# Fitting a nanobody to an aromatic patch on a DUF3630 protein

This site on the DUF3630 domain-containing protein from Pseudoalteromonas phenolica mixes aromatic and aliphatic side chains with acidic ones, across helices and loops. A binder has to cover the greasy surface while leaving the nearby charges with water or a partner. The structures and outcomes here are all model predictions, untested by experiment.

Target sequence: MTQITFNTEFKFLQIAPDFFPEADEFSFWGQIFLNHNTISILETSEGADRHQIRFCWQGQNFNLNFEHYSDSLWISSEGIEAELLLEPLQLFLLSTFS

Starting nanobody (VHH): QVKLEESGGGSVQAGGSLRLSCAASGHIFGNYIMGWFRQVPGKEREGVARILSGSGITWYADSVRDRFTISQDNAKNTVYLQMNSLKLEDTAIYYCTLSRLGGGYISYTPNVWGQGTQVTVSS

Predicted structure:
């Protein structure tokens, strides 16, 4: 079961899947993870060690980040209004897990 | 119980093309991934291509990217693998697969395997 933890100090959602995607699988994994009617995927990007899917939820923008070297997955917000939606977003994503 | 039936395998010369089909039948609910794995004798099975039901989000192994295309016909619960520019190293048994997606669980390990169809590429 994928775990989602809200880091209140640094304001991001830590994502811990049961099976960490390979670097070439991140885009596929992330699009499935974000595949909900209320989420719009805006763009994807790939760097040397970091991949990112930018998405919109409830009028605010977020990034799903994957760092292959450290096997880290997290959601960061774009701006203060999006930051205030991180905990609601956590609860929404968890609600889709049943 | 879900059953997968492959067709379209066979022999072809290098540079040629083949089209595999896989029809899923039985009790299919929710989101699922259909796809293809292949196995060369003496080696582990490897993923080739995957497609998410409905939405059509796809994935390809690097070794087949730009040569193979996976597609679906949702009305028939059928997926296709168009294999172009075939190489000797594409020779393998190709298995159709289905993976069920549950809530917060995303796994590419198939729940259901087809019987396999041989693809042989010769020079």
């Amino acid at each position: 079961m994928t775990q989602i933890t809200f880091n209140t100090e640094f304001k991001f959602l830590q994502i811990a899947p049961d099976f960490f995607p390979e670097a070439d699988e991140f885009s596929f994994w992330g699009q499935i993870f974000l595949n909900h009617n209320t989420i719009s995927i805006l763009e994807t990007s790939e760097g040397a060690d970091r991949h990112q899917i930018r998405f919109c939820w409830q009028g605010q923008n977020f990034n799903l980040n994957f760092e292959h070297y450290s096997d880290s997955l997290w959601i960061s917000s774009e701006g203060i209004e999006a930051e205030l939606l991180l905990e609601p977003l956590q609860l929404f994503l968890l609600s889709t897990f049943s | 119980q879900v059953k997968l039936e492959e067709s379209g395998g066979g022999s072809v010369q290098a540079g040629g093309s083949l089209r595999l089909s896989c029809a899923a039948s039985g009790h299919i609910f929710g989101n699922y991934i259909m796809g293809w794995f292949r196995q060369v004798p003496g080696k582990e099975r490897e993923g080739v291509a995957r497609i998410l039901s409905g939405s059509g989000i796809t994935w390809y192994a690097d070794s087949v990217r730009d040569r193979f295309t996976i597609s679906q016909d949702n009305a028939k619960n059928t997926v296709y693998l168009q294999m172009n520019s075939l190489k000797l190293e594409d020779t393998a048994i190709y298995y159709c697969t289905l993976s069920r997606l549950g809530g917060g669980y995303i796994s590419y390990t198939p729940n259901v395997w087809g019987q396999g169809t041989q693809v042989t590429v010769s020079s």

Numbering is sequential along each chain, with no antibody scheme. Each variant is built on and compared with the best design so far, the incumbent. Edited residues are always the binder's.

## 1. Positions 57, 58, 59 and 108

The edits are I to V at position 57, T to I at 58, W to R at 59 and Y to H at 108. The originals all meet target F28, T58 only faintly, and W59 hydrogen-bonds to the backbone of target D24. The variant comes out behind in the prediction. It has no reliable pose, though losing hydrophobic cover is a plausible cause.

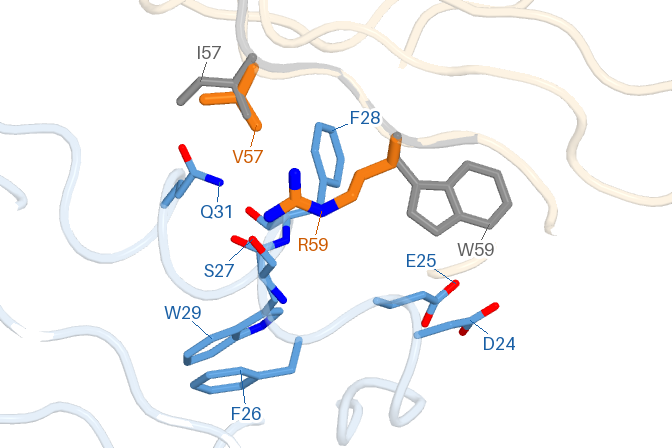
W to R at position 59 and I to V at 57 are overlaid on the earlier pose, with old side chains gray, new ones orange and target residues, including D24, F28 and Q31, blue. Only one of the repeated predictions is pictured each time, with dashes for its possible hydrogen bonds; the discussion ignores those that don't recur across predictions.

## 2. Positions 103, 104, 106 and 108

CDR3 takes G to V at position 103, G to S at 104, I to T at 106 and Y to P at 108. G103 grazes the target's C-terminus, G104 hydrogen-bonds to target T2, and I106 and Y108 share target W29. The calculation disfavors the set. Its placement is uncertain, but shrinking two packing side chains may be the cost.

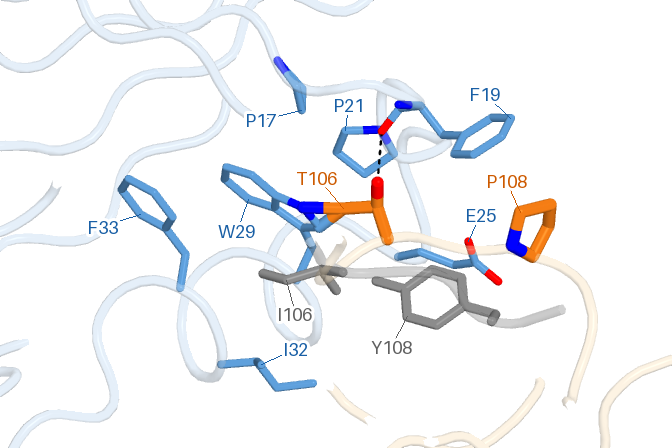
I to T at position 106 and Y to P at 108, near target E25, W29 and I32.

## 3. Position 55

The edit is S to G at position 55, a CDR2 residue without lasting target contact. This is a better predicted binder and becomes the incumbent. Glycine makes no steady contact either, so the interface does not explain the gain; it may ease the loop's turn.

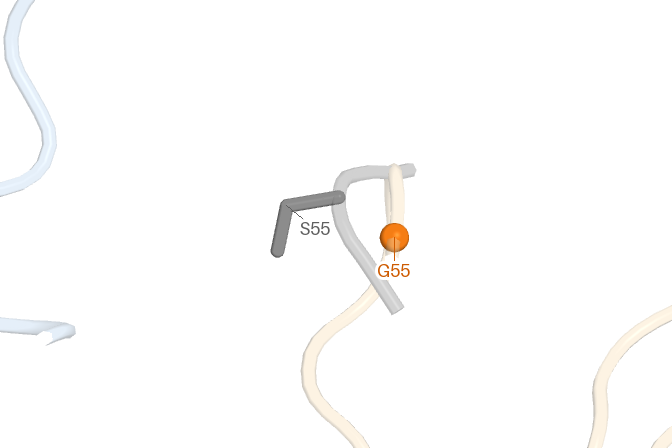
S to G at position 55, with no target residue close enough to draw.

## 4. Position 108

Y to F at position 108 removes the hydroxyl from a ring lying against target F19, E25 and F28. The variant comes out far ahead in the prediction and is carried forward. F108 contacts target E25, F28 and W29. This largely aromatic pocket probably suits a side chain with no hydroxyl to desolvate.

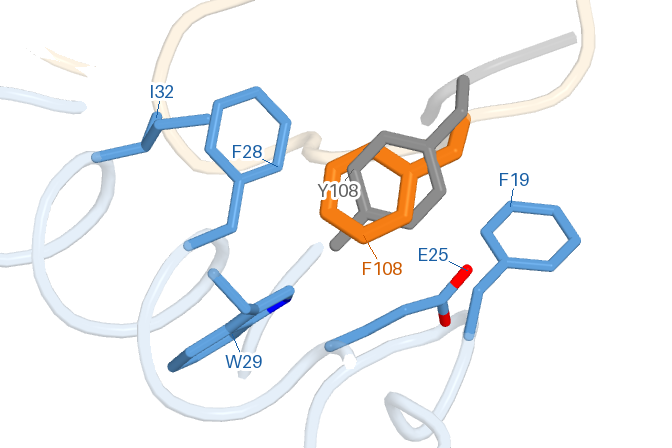
Y to F at position 108, among target F19, E25, F28 and W29.

## 5. Position 59

W to F at position 59 replaces an indole that covers target D24, E25 and F28 and hydrogen-bonds to the D24 backbone. The calculation strongly disfavors it. Phenylalanine keeps only F28, suggesting that the larger ring and its NH donor are useful here.

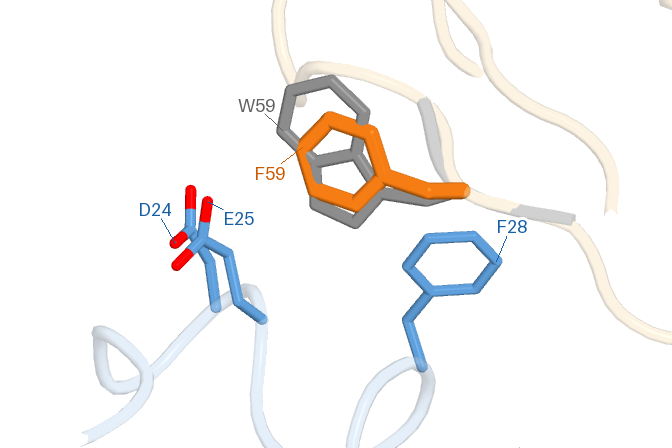
W to F at position 59, beside target D24, E25 and F28.

## 6. Positions 33, 58, 104 and 106

This variant combines I to R at position 33, T to N at 58, G to L at 104 and I to P at 106. Both isoleucines touch target I32, while T58 skims target F28 and G104 bonds to target T2. It is a much poorer predicted binder, with no dependable pose. Putting a charge and a proline into hydrophobic contacts may be responsible.

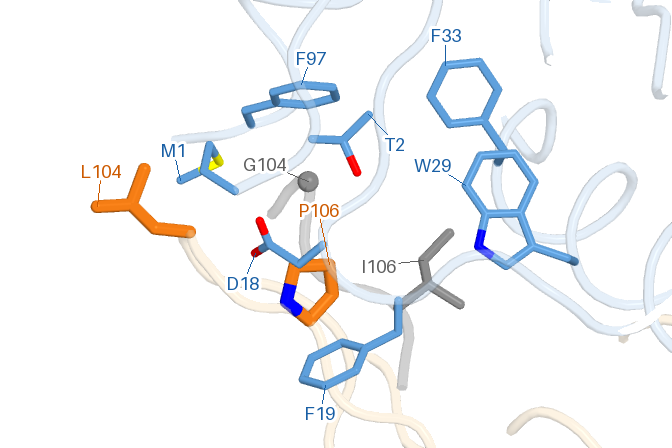
I to P at position 106 and G to L at 104, overlaid on the earlier pose near target T2, W29 and F33.

## 7. Positions 52, 101, 105 and 108

The edits are L to N at position 52, L to K at 101, Y to H at 105 and F to Y at 108. The leucines meet target I32, L101 marginally; Y105 rests on target F19 and F108 fills its pocket. The prediction puts this far behind and leaves the pose unresolved. Every edit adds polarity, which probably suits this surface badly.

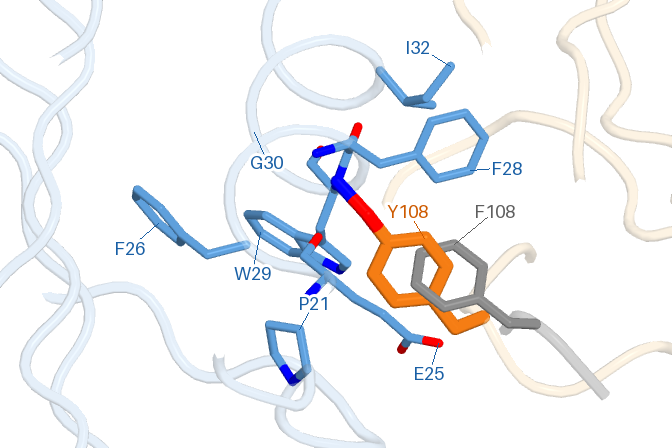
F to Y at position 108, near target E25, F28 and W29.

## 8. Positions 52, 100, 108 and 109

Here the edits are L to A at position 52, R to N at 100, F to L at 108 and T to S at 109. Only L52, on target I32, and F108, on target E25, F28 and W29, make steady contacts. The prediction is about level, so the incumbent stays. A52 and L108 keep those partners, hinting that leucine fits the pocket, although the edits could offset each other.

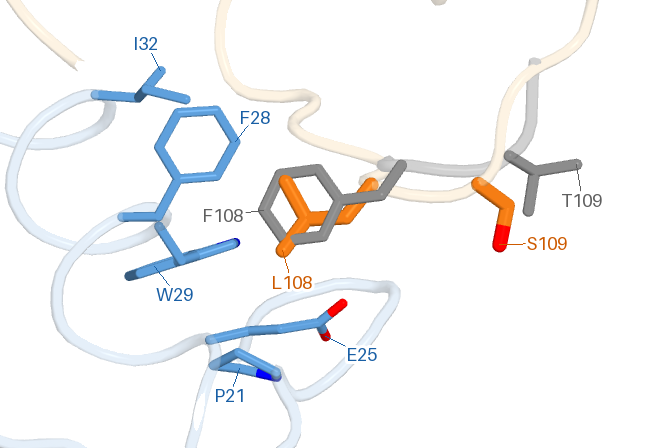
F to L at position 108 and T to S at 109, near target E25, F28 and W29.

## 9. Position 106

I to T at position 106 alters a side chain nestled against target W29, I32 and F33. The result is a poorer predicted binder. T106 only brushes target M1 and D18, while binder Y105 leaves target F19 for I32 and F33. The loop apparently rearranges to cover the vacated patch.

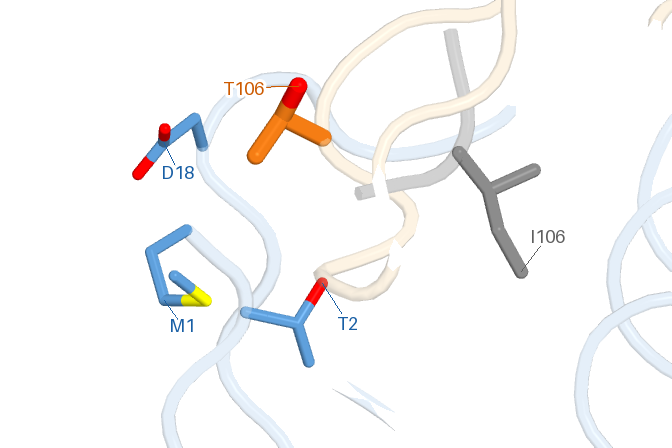
I to T at position 106, with the old binder overlaid on the new pose near target M1, T2 and D18.

## 10. Positions 52, 104, 105 and 107

This set is L to F at position 52, G to P at 104, Y to F at 105 and S to T at 107. The originals contact target I32, T2 and, for the last two, F19. It comes out behind in the prediction. F52 also reaches target N35, but P104 loses the backbone-to-backbone bond with target T2. Proline's missing NH may outweigh the added packing.

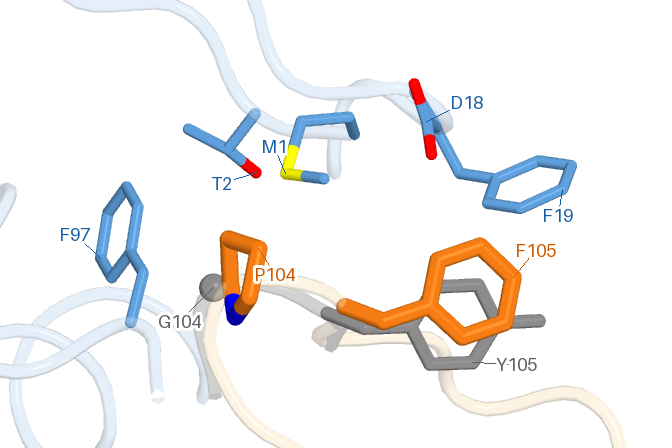
G to P at position 104 and Y to F at 105, near target T2, F19 and F97.

## 11. Position 57

I to H at position 57 changes a residue resting on target F28 and Q31. The variant is strongly disfavored by the calculation. Histidine keeps both contacts and adds a hydrogen bond to Q31, so the contacts alone do not explain it. Burying the polar ring may cost more than the bond returns.

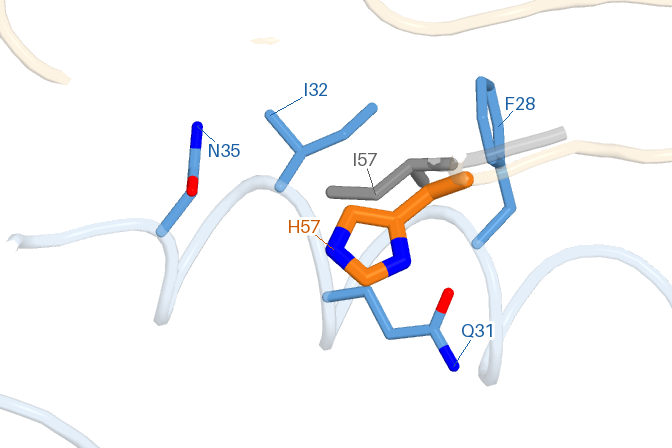
I to H at position 57, beside target F28, Q31, I32 and N35.

## 12. Positions 33, 58, 59 and 103

The edits are I to Y at position 33, T to I at 58, W to K at 59 and G to L at 103. Binder I33 and W59 help cover target F28; the other two touch the target only lightly. The variant falls far behind in the prediction. No trustworthy pose emerges, but variant 5 makes the lost tryptophan a suspect.

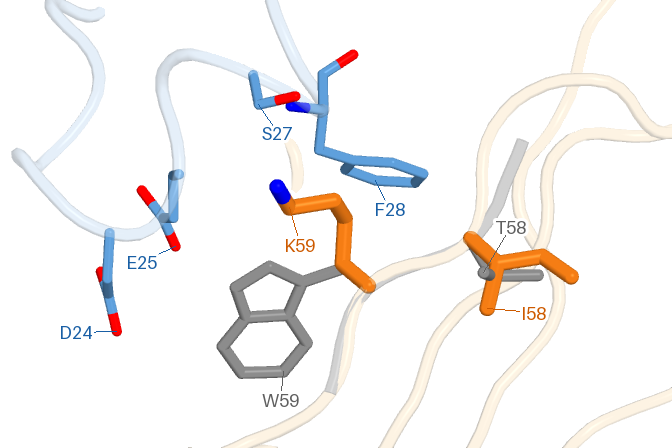
W to K at position 59 and T to I at 58, overlaid on the earlier pose near target D24, E25 and F28.

## 13. Positions 104, 106, 108 and 111

CDR3 takes G to L at position 104, I to T at 106, F to Y at 108 and N to D at 111. G104 bonds to target T2, I106 and F108 flank target W29, and N111 has no steady partner. This is a much poorer predicted binder. The T2 bonds vanish, T106 leaves its patch and Y108 retains only target E25, so several losses probably add up.

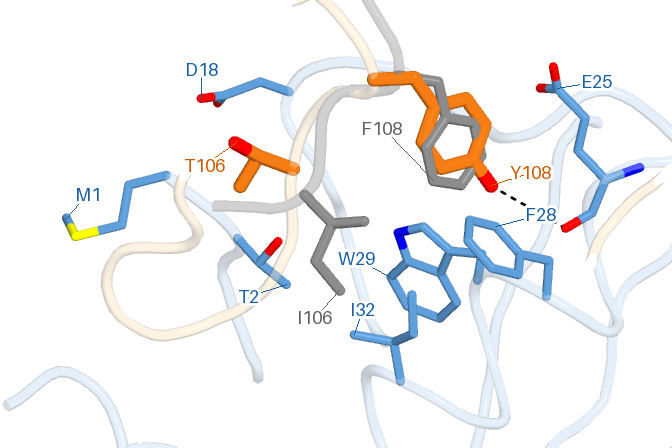
F to Y at position 108 and I to T at 106, near target T2, E25, F28 and W29.

## 14. Position 108

F to I at position 108 replaces the ring against target E25, F28 and W29. The calculation heavily disfavors it. I108 keeps those partners, but binder Y105 loses target F19, and binder I106 loses target I32 while gaining a backbone hydrogen bond to W29. Since leucine seems tolerated, isoleucine's branching next to the backbone may be shifting the loop.

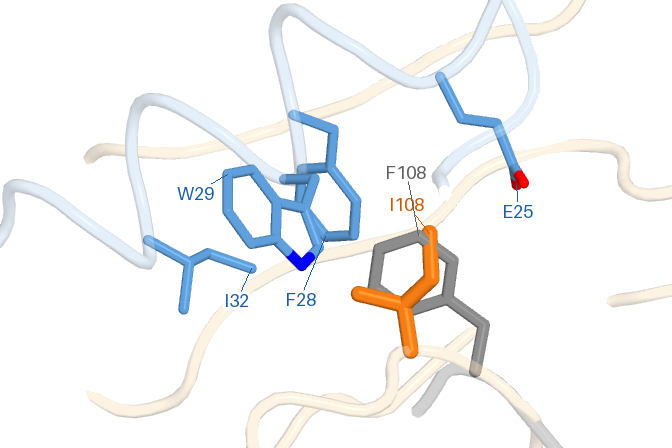
F to I at position 108, beside target E25, F28, W29 and I32.

## 15. Position 106

I to V at position 106 trims one carbon from the side chain touching target W29, I32 and F33. It comes out far behind in the prediction. Valine no longer reaches F33, suggesting that this spot needs length as well as hydrophobicity.

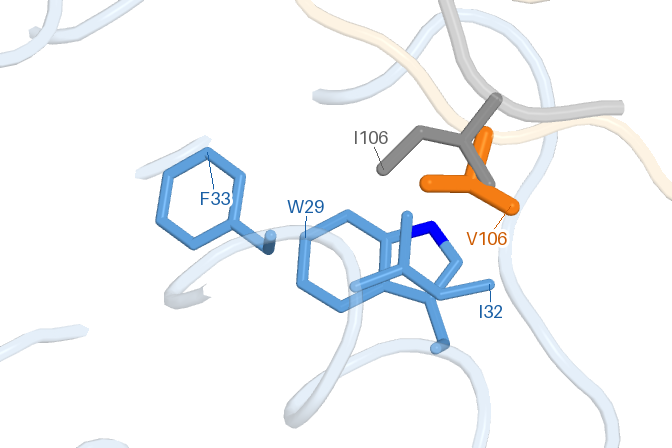
I to V at position 106, against target W29, I32 and F33.

## 16. Positions 103, 104, 105 and 107

The edits are G to D at position 103, G to L at 104, Y to E at 105 and S to G at 107. The glycines lie by the target's termini, and Y105 and S107 touch target F19. The result is a far poorer predicted binder. L104 keeps the bonds to target T2, but G107 loses contact and E105 sits near target D18, where repulsion likely contributes.

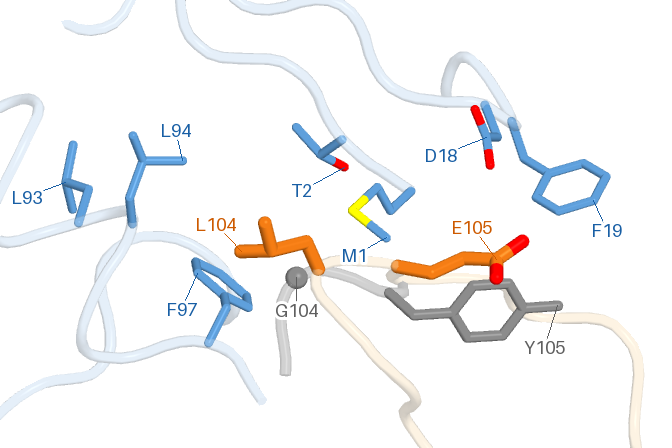
G to L at position 104 and Y to E at 105, near target T2, D18, F19 and F97.

## 17. Positions 52, 99, 103 and 108

This variant combines L to F at position 52, S to G at 99, G to P at 103 and F to L at 108. L52 touches target I32, S99 has no steady partner, G103 grazes the target's termini and F108 occupies its pocket. The calculation favors it, and all four edits carry forward.

F52 adds target N35, P103 settles on target F97 and L108 keeps the pocket contacts. Binder I106 also gains a backbone hydrogen bond to target W29. Broader packing and a stiffer loop may help, but no single edit can be credited.

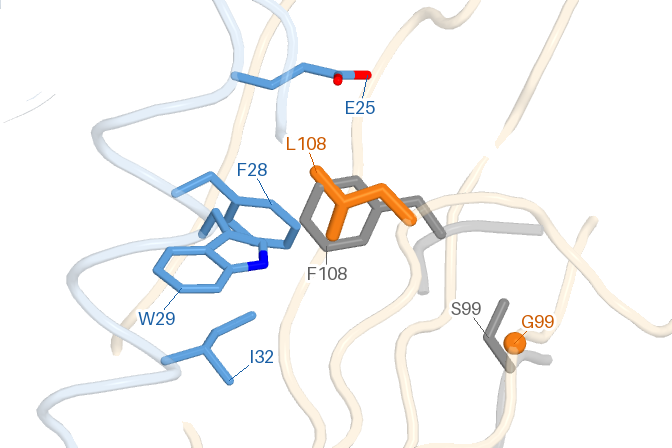
F to L at position 108 and S to G at 99, with target E25, F28, W29 and I32.

## 18. Position 106

I to P at position 106 replaces a residue that now hydrogen-bonds to target W29 besides lying against W29, I32 and F33. The prediction places it behind. Proline merely skims target D18 and F19, binder G104 loses its backbone pairing with target T2, and binder Y105 leaves F19. The disturbance seems to spread along the loop.

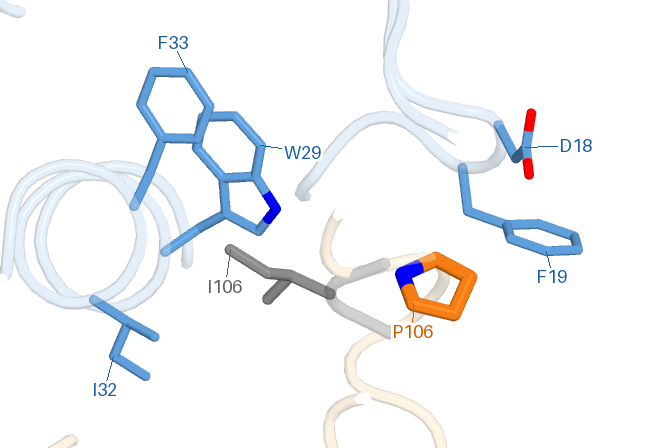
I to P at position 106, near target F19, W29, I32 and F33.

## 19. Positions 33, 103, 104 and 107

The edits are I to L at position 33, P to Y at 103, G to L at 104 and S to H at 107. Binder I33 touches target F28 and I32; the others meet target F97, T2 and F19, respectively. This is a poorer predicted binder. Most contacts survive, but L33 loses target I32 and binder I106 loses its bond to target W29, either of which could matter.

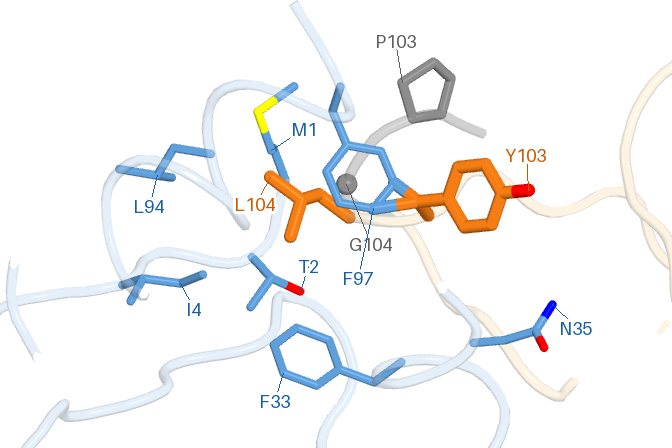
G to L at position 104 and P to Y at 103, near target M1, T2 and F97.

## What this target wants from a binder

The best design is variant 17, far ahead of the start in the prediction and with a confidently modelled interface. It differs from the start by F52, G55, G99, P103 and L108.

Final sequence: QVKLEESGGGSVQAGGSLRLSCAASGHIFGNYIMGWFRQVPGKEREGVARIFSGGGITWYADSVRDRFTISQDNAKNTVYLQMNSLKLEDTAIYYCTLGRLGPGYISLTPNVWGQGTQVTVSS

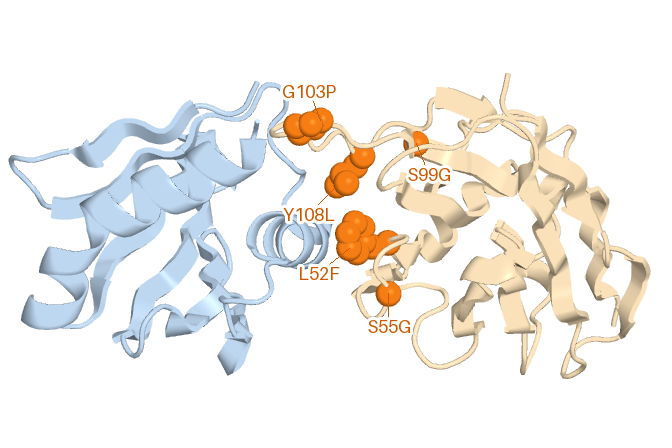
The final complex, with the target pale blue, the binder pale orange and side chains that differ from the start as orange spheres.

The predictions favor closely fitted hydrophobic cover over target F28, W29, I32 and F33. Single edits give the clearest evidence, supporting tryptophan at binder position 59 and isoleucine at 57 and 106. At 108, phenylalanine is strongly favored over tyrosine and isoleucine, while leucine serves in combination with other edits. Glycine at 55 helps without steady contact.

Around that core, binder I33 and F52 cover target I32, P103 meets target F97, and Y105 and S107 rest on target F19. Polar anchors come from the G104 backbone pairing with target T2 and a salt bridge from binder R50 to target E25. These roles are less certain, since R50 is never edited and the others change only in groups.

The calculations argue against adding polarity at 57, 106 or 108 and against shortening 59 or 106. They also disfavor proline at 106 and, more tentatively, proline at 104 or an acid at 105 beside target D18. Even a conservative edit or an extra hydrogen bond can come with much weaker predicted binding on this surface.